# Substitutions in a minibinder against bacterial phosphoglycerate mutase

The target was a bacterial phosphoglycerate mutase.

Target sequence: MRKIILLCFLFIAMATLQAQESVEKTTTYFLIRHAEKVRENPADKNPDLNERGFQRAENWEKVLQHISFDAIYSTDYKRTLNTVVPISKKLNLAPIIYNPSKVNFELFQLENLGKNVLIVGHSNTIPQFVNGLIKQQKYQEMEDDEFSHLYIVTIKGKENTDLLLYFDF

Starting binder sequence: MSALDNATAWFLSLGFDLDEVREMLRVAREAGAPPEALAVYELAERVAEDREESRAERSPGEDFR

Predicted structure:
């Protein structure tokens, strides 16, 4: 009982010191769709990347390699995981699996406060993820043949900015 | 609030899982910890719960493109 009380108070003191030192952290999210997928079997719900998709995954590593990522999030699909394999290997940073239908954006942001974060998902999930982060209905689903978008969302305190870039490959 | 968020983010960086956070919260409540400590543990519990829920298995029938 008494040792546990002291431990709780020690954590409060340490947490207070960290809160004072860490006011106004910047968090930056980088969001992409998976690269080109195999399309020959429409019944396949988990197709892998095709040859161009693997080449685009290598290109994403080149585009993103100088960002000091702290985390990589991927949905649990071959195409999304394989899109980030080159950057994951370059940075020695294993992807964390997420389900885009179950994200609480406020808690997700708190978990990632002050980090640089890469998120890979789908044409019908990534724009909605961006909208959730910026608390606006700004972006529509991507076209089915769109693989070149990079969304960048920066959050600091109550302020956020968003960019949409296009990386033709 | 900014200070609470920063303290909670720091606490979470220590790597405790949901069961550990819940135990710390239970003990802190029983011991009569100050409201500021309880707020950190309570918010950390919510983040840890969301972490597990958001990392749950794919829902059947979802069509992600």
């Amino acid at each position: 009982m008494r040792k546990i009380i002291l431990l709780c108070f020690l954590f409060i003191a340490m947490a207070t010191l960290q809160a004072q030192e860490s006011v106004e952290k910047t968090t930056t999210y980088f969001l992409i769709r998976h690269a080109e997928k195999v399309r020959e079997n429409p019944a396949d719900k988990n197709p892998d990347l095709n040859e161009r998709g693997f080449q685009r995954a290598e290109n994403w590593e080149k585009v993103l390699q100088h960002i000091s990522f702290d985390a990589i999030y991927s949905t649990d699909y071959k195409r999304t995981l394989n899109t980030v394999v080159p950057i994951s290997k370059k940075l020695n940073l294993a992807p964390i699996i997420y389900n885009p239908s179950k994200v609480n954006f406020e808690l997700f942001q708190l978990e990632n406060l002050g980090k640089n974060v890469l998120i890979v998902g789908h044409s019908n999930t990534i724009p909605q993820f961006v909208n959730g982060l910026i608390k606006q209905q700004k972006y529509q689903e991507m076209e089915d043949d769109e693989f070149s978008h990079l969304y960048i969302v920066t959050i600091k305190g109550k302020e956020n900015t968003d960019l949409l870039l296009y990386f033709d490959f | 609030m900014s200070a609470l968020d920063n303290a909670t983010a720091w606490f979470l960086s220590l790597g405790f899982d949901l069961d550990e956070v819940r135990e710390m919260l239970r003990v802190a409540r029983e011991a009569g910890a100050p409201p500021e400590a309880l707020a950190v543990y309570e918010l950390a519990e919510r983040v840890a719960e969301d972490r597990e829920e958001s990392r749950a298995e794919r829902s059947p029938g979802e069509d992600f493109r």

Every structure and binding outcome here came from prediction, and nothing was measured in the lab.

## Step 1: Ser59Trp

Ser59, in the binder's C-terminal loop, only grazed the target's Asn99 and Lys102. With tryptophan there, predicted binding was essentially unchanged. The indole lay against Lys102, but covering a flexible lysine probably offered little. The starting design remained the parent sequence.

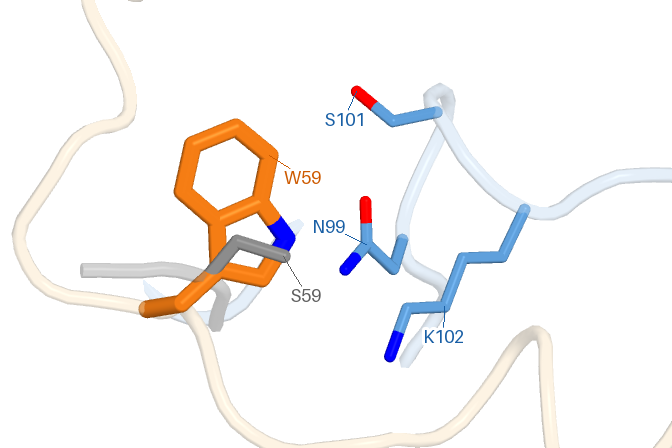
Ser59Trp near the target's Asn99, Ser101 and Lys102, with the old side chain in gray, the new one in orange and target residues in blue. These views use one predicted model apiece and draw its polar contacts as dashes; the text goes by what most predictions agree on, which may be fewer bonds.

## Step 2: Arg58Lys

In the same binder loop, Arg58 rested against the target's Tyr77. The lysine variant was predicted to bind about as well and was not kept. Lys58 left Tyr77 and merely brushed Asn99, while the binder's Asp50 and Ser54 lost contacts with the target's Asn104 and Val103, respectively. These interactions appeared dispensable.

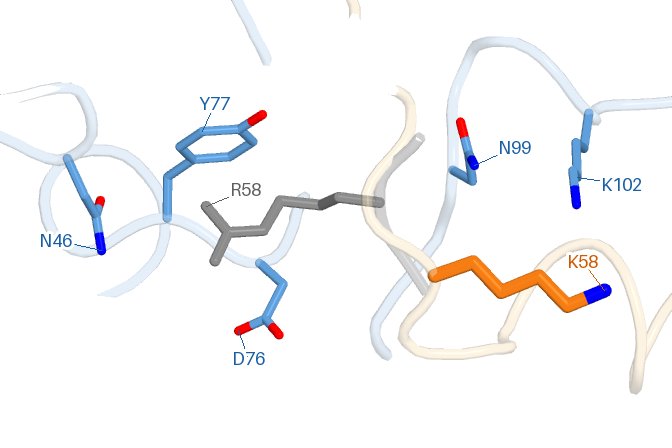
Arg58Lys with the target's Asp76, Tyr77 and Asn99.

## Step 3: Leu43Phe

Leu43, on the binder's third helix, sat against the target's Leu110. Phenylalanine was predicted to destabilize the complex and was dropped. The ring made only glancing contact with Leu110, suggesting that a rigid aromatic fitted this spot less well than leucine, although both are hydrophobic.

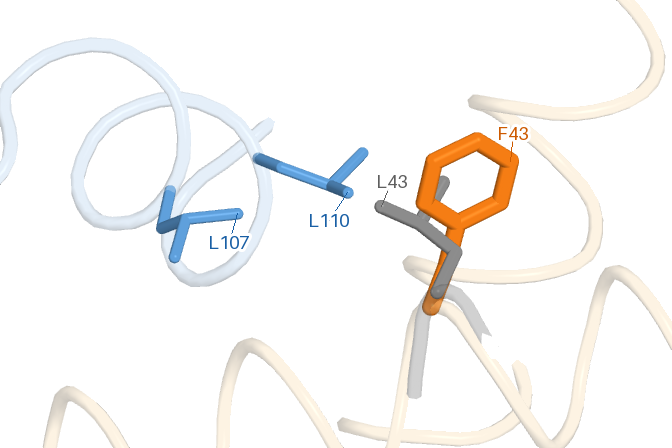
Leu43Phe beside the target's Leu107 and Leu110.

## Step 4: Ala31Val

Ala31, in the binder's second helix, lightly touched the target's Ile5. Valine made no appreciable difference to predicted binding, so the parent sequence stood. Val31 had no consistent target contact. The binder's Trp10 also left the target's Met14, and its Glu62 lost a hydrogen bond to Ser101, both at little apparent cost.

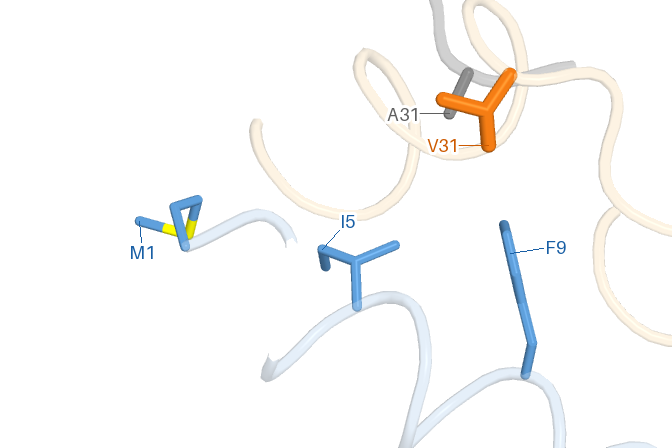
Ala31Val with the target's Met1, Ile5 and Phe9.

## Step 5: Ser2Thr

Ser2, at the start of the binder's first helix, had no lasting contact with the target. The threonine variant was predicted to bind more tightly and became the parent sequence. Thr2 made no steady contact in this model either, and the binder's Trp10 lost touch with the target's Met14. The contacts did not explain the gain.

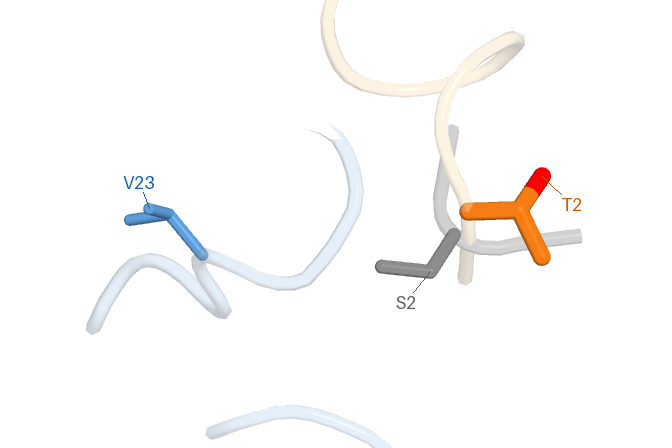
Ser2Thr near the target's Val23.

## Step 6: Ala37Val

Ala37, in the binder's third helix, skimmed the target's Leu10 in the new parent sequence. Valine was predicted to weaken binding and was discarded. It held no regular target contact, and the binder's Asp50 lost its hydrogen bond to the backbone of the target's Asn104. That bond had also vanished harmlessly in step 2, so valine's poorer fit in a helix may be the better explanation.

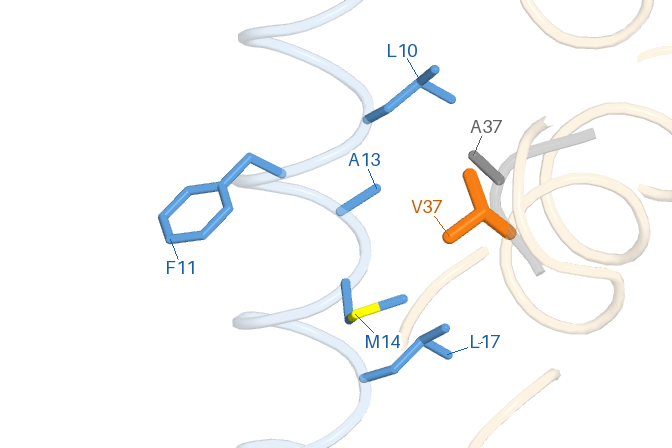
Ala37Val with the target's Leu10, Phe11 and Met14.

## Step 7: Val47Asp

Val47, on the binder's third helix, nestled against the target's Leu107, Leu110 and Glu111. Aspartate was predicted to destabilize the complex severely and was rejected. The variant could not be placed reliably on the target, so its contacts were unknown. A carboxylate here would probably be stripped of water by the leucines and repelled by Glu111.

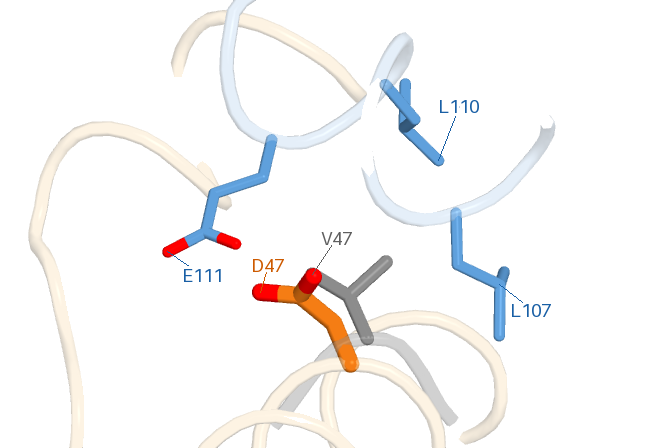
Val47Asp laid onto the parent sequence's pose, beside the target's Leu107, Leu110 and Glu111.

## Step 8: Val47Ala

This substitution trimmed the same binder valine, which met the target's Leu107, Leu110 and Glu111, to alanine. The variant was predicted to bind far more weakly, and valine stayed. Again, no trustworthy binding arrangement emerged. Since alanine is neutral and favors helices, charge alone could not account for both results at this position. The common factor was likely the loss of valine's hydrophobic bulk.

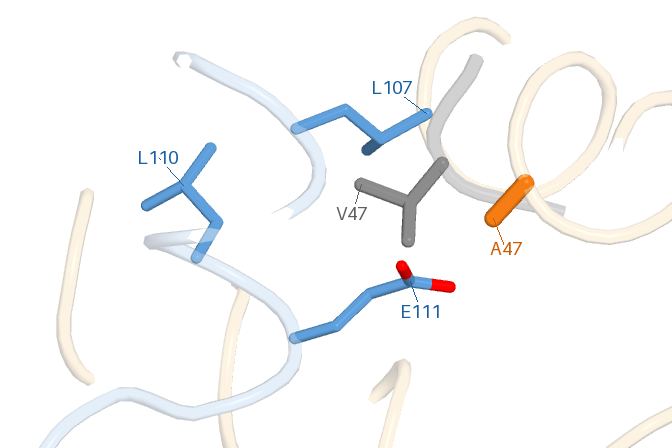
Val47Ala with the target's Leu107, Leu110 and Glu111.

## Step 9: Leu14Phe

Leu14, in the binder's first helix, had no stable target contact in the current parent sequence. Predicted binding held level with phenylalanine, which was not adopted. The ring found no partner either, so its extra surface seemingly went unused. Far away, the backbone of the binder's Arg65 lost a hydrogen bond to the target's Ser123.

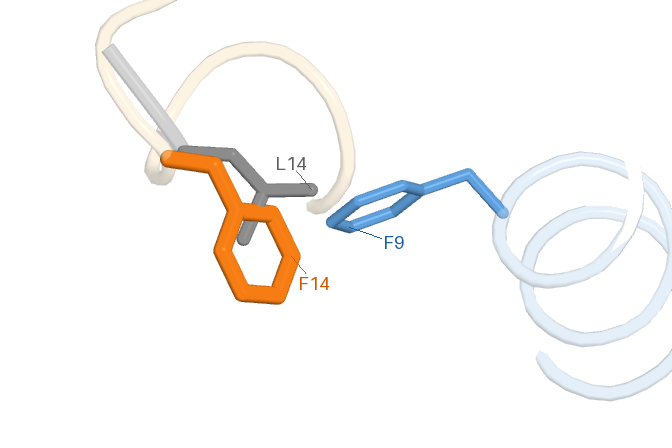
Leu14Phe near the target's Phe9.

## Step 10: Arg58Ala

The binder's Arg58 now hydrogen-bonded to the backbone of the target's Asp76, as well as leaning on Tyr77. Cutting it back to alanine left predicted binding about the same, and arginine was retained. Ala58 just reached the target's Asn99. The binder's Asp50 lost its bond to the target's Asn104, and its Ser54 left Val103. As with lysine, the result suggested that arginine's contacts contributed little overall.

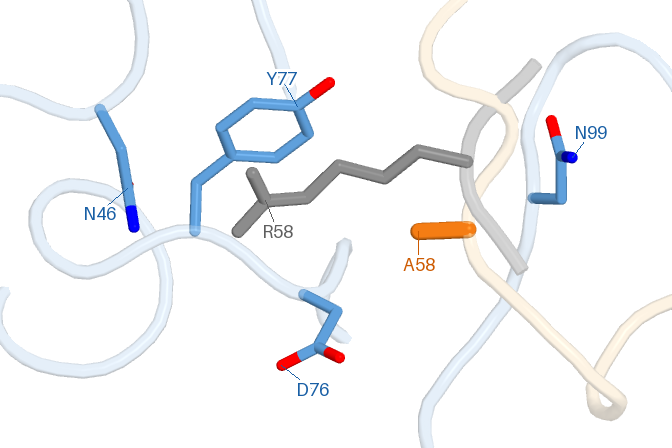
Arg58Ala with the target's Asp76, Tyr77 and Asn99.

## Step 11: Glu53Asn

Glu53, late in the binder's third helix, made marginal contact with the target's Lys102. Asparagine was predicted neither to stabilize nor to destabilize the complex, and the parent sequence was unchanged. Asn53 settled against Lys102. Glutamate had formed no salt bridge there, which may be why its charge was expendable.

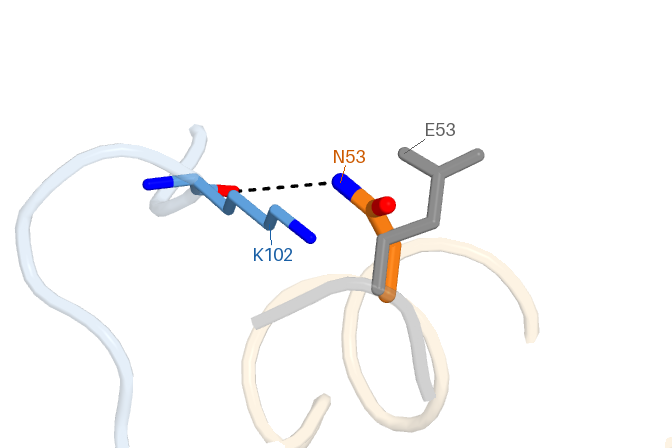
Glu53Asn beside the target's Lys102.

## Step 12: Ala28Pro

Ala28 lay in the binder's second helix without a persistent target contact. The proline variant was predicted to bind more weakly and was set aside. Pro28 did gain contact with the target's Cys8. However, proline lacks the amide hydrogen needed for helical hydrogen bonding, and strain on the helix probably outweighed that contact.

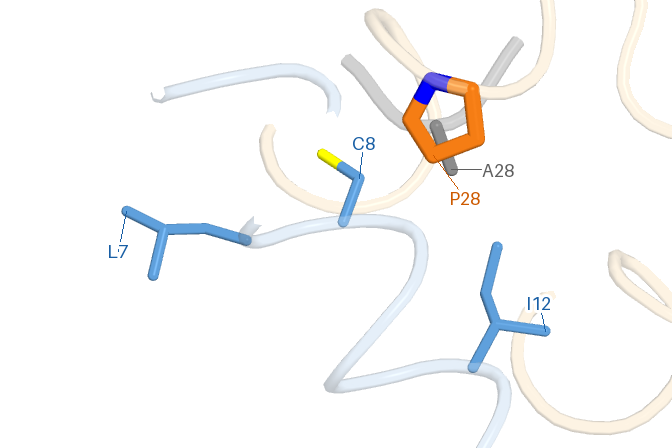
Ala28Pro with the target's Leu7, Cys8 and Ile12.

## Step 13: Thr8Phe

Thr8, on the binder's first helix, pressed against the target's Leu110. Phenylalanine was predicted to weaken binding drastically and went no further. The model left the binder's placement uncertain. With the binder's Asp5, Leu43 and Val47 also gathered around Leu110, there was plausibly no room for a ring.

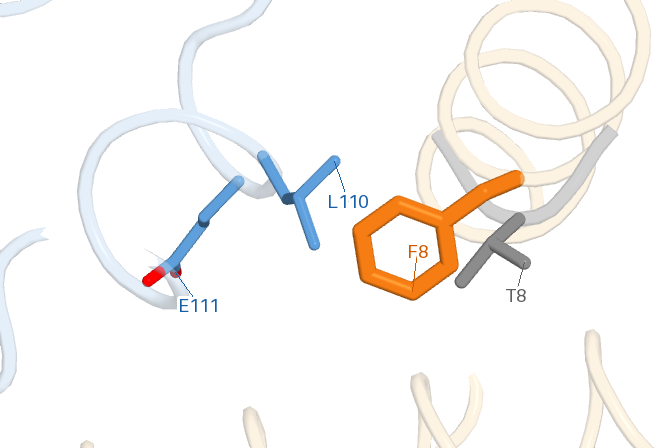
Thr8Phe beside the target's Leu110 and Glu111.

## Step 14: Arg51Ile

Arg51, on the binder's third helix, lay along the target's Glu111 and formed a salt bridge with it. Isoleucine was predicted to destabilize the complex, so arginine remained. Ile51 still touched Glu111 but could not pair with its charge, the likeliest cause of the decline. Elsewhere, the binder's Asn6 gained a hydrogen bond to the backbone of the target's Gln20, while the Asp50 bond to Asn104 and the Ser54 contact with Val103 disappeared again.

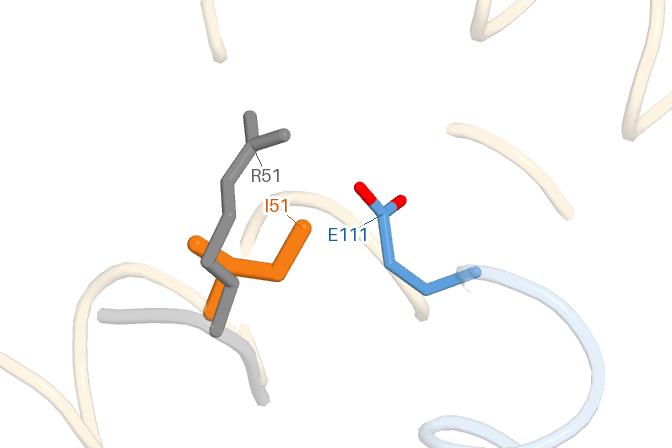
Arg51Ile with the target's Glu111.

## Step 15: Asp5Leu

Asp5, in the binder's first helix, bordered the target's Leu110. The leucine variant was predicted to bind about as tightly and was not carried forward. Leu5 kept that contact, although the binder's Asp50, Arg51 and Ser54 each lost an interaction. Tolerance of both a charged and a hydrophobic side chain suggested a position on the partly exposed rim of the patch.

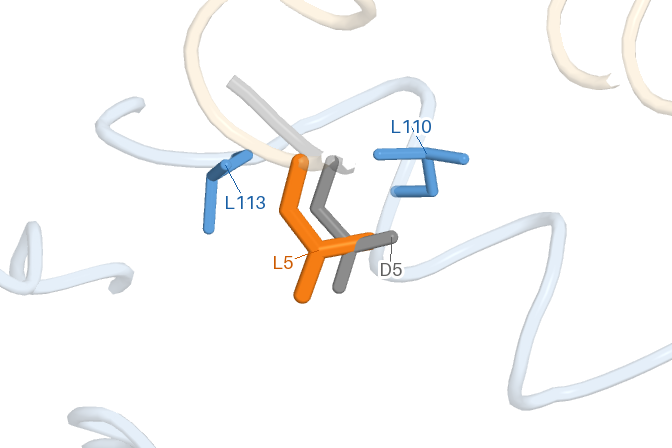
Asp5Leu near the target's Leu110 and Leu113.

## Step 16: Ala9Leu

Ala9, a turn further along the binder's first helix, fitted against the target's Leu113. With leucine, the binder was predicted to bind much more weakly, and alanine was kept. Leu9 reached both Leu110 and Leu113, but the binder shifted. Its Met1, Ala7 and Arg58 picked up contacts, while its Val47 left the target's Leu107 and Glu111, and its Asn6 lost a hydrogen bond to the Val23 backbone. The larger side chain probably wedged the binder out of its preferred position.

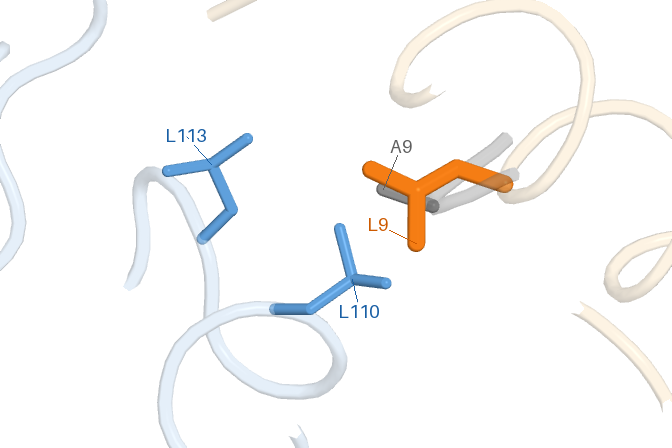
Ala9Leu with the target's Leu110 and Leu113.

## Step 17: Arg58Phe

Here phenylalanine replaced the binder arginine that engaged the target's Asp76 backbone and Tyr77. Predicted binding hardly moved, and the parent sequence stayed. Phe58 spread across the target's Thr75, Asp76 and Tyr77 without the hydrogen bond, and the binder's Asp50 and Ser54 again lost interactions. With lysine, alanine and phenylalanine all tolerated, this loop position appeared to have little preference.

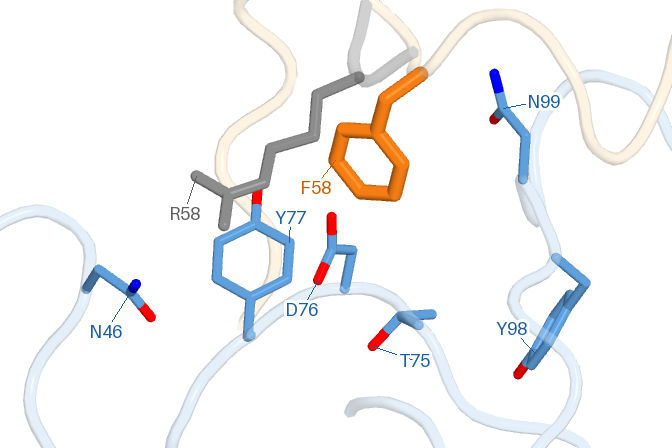
Arg58Phe with the target's Thr75, Asp76 and Tyr77.

## Step 18: Asp50His

Asp50, on the binder's third helix, touched the target's Asn104 and Leu107 and hydrogen-bonded to the Asn104 backbone. The histidine variant was predicted to bind far more tightly and became the parent sequence. His50 kept those interactions and also reached the target's Val103 and Phe108, although the binder's Val47 gave up contact with Leu107. The largely neutral imidazole probably suited this hydrophobic patch better than a carboxylate, covering more of it while still supplying a hydrogen bond.

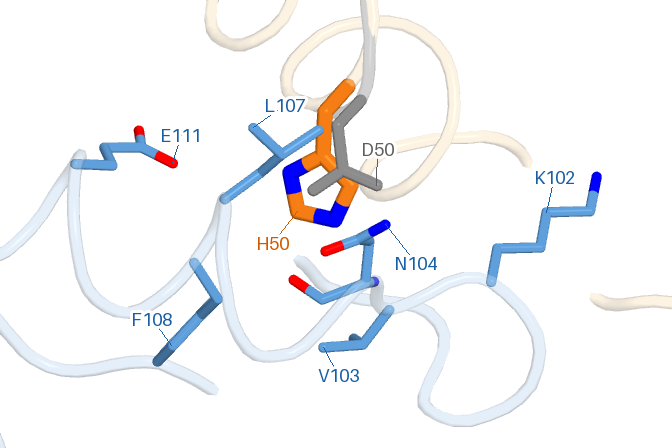
Asp50His among the target's Val103, Asn104, Leu107 and Phe108.

## Step 19: Phe11Leu

The binder's Phe11, in its first helix, had no sustained contact with the target. Leucine brought no clear change in predicted binding and was not retained. Leu11 touched the target's own Phe11, and the binder's Arg58 gained contact with the target's Asp76, but neither seemed to add much.

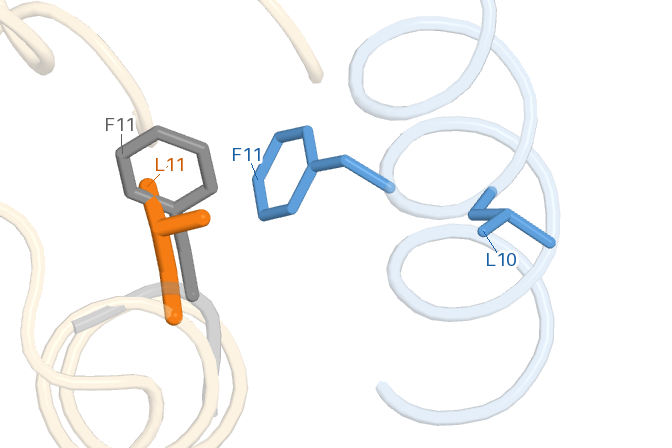
Binder Phe11Leu near the target's Leu10 and Phe11.

## The final design

The best design carried Ser2Thr + Asp50His. It was predicted to bind far more tightly than the starting design, with a confidently modelled interface.

Final binder sequence: MTALDNATAWFLSLGFDLDEVREMLRVAREAGAPPEALAVYELAERVAEHREESRAERSPGEDFR

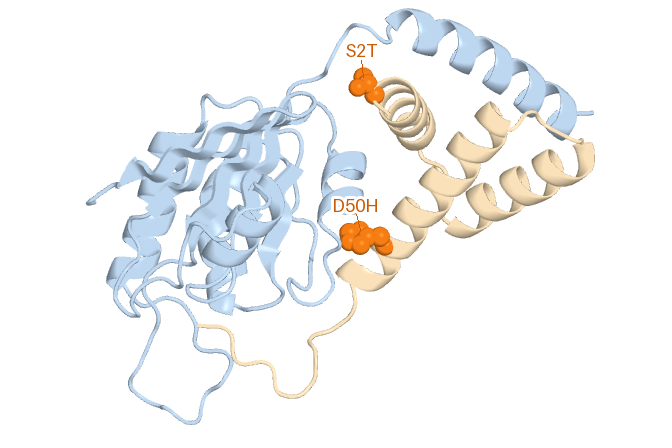
The whole final complex, with the target in pale blue, the binder in pale orange and the side chains that differ from the start as orange spheres.

## What this target wants from a binder

The predictions favored a close fit around the target's Leu107, Leu110 and Leu113. On the binder, that meant valine's hydrophobic bulk at 47, leucine over phenylalanine at 43, and small side chains at 8 and 9. They also favored polar chemistry matched to its surroundings: Arg51 paired with the target's Glu111, and His50 covering Val103, Leu107 and Phe108 while bonding to the Asn104 backbone. Threonine was preferred to serine at binder position 2. It touched the target's Glu24 in the final model, though the reason for its benefit remained unclear.

Other modelled contacts went untested by substitution. The binder's Arg55 formed a salt bridge with the target's Glu111, its Phe64 sat among Tyr77, Pro100, His122 and Thr125, and its Arg65 combined backbone hydrogen bonds with a salt bridge to Glu141. Binder positions 5, 11, 14, 31, 53, 58 and 59 tolerated the substitutions tried, without predicted benefit.

The predictions argued against shrinking Val47 or making it acidic, crowding positions 8 and 9, removing the charge at 51, and placing proline at 28 or valine at 37 in the binder's helices.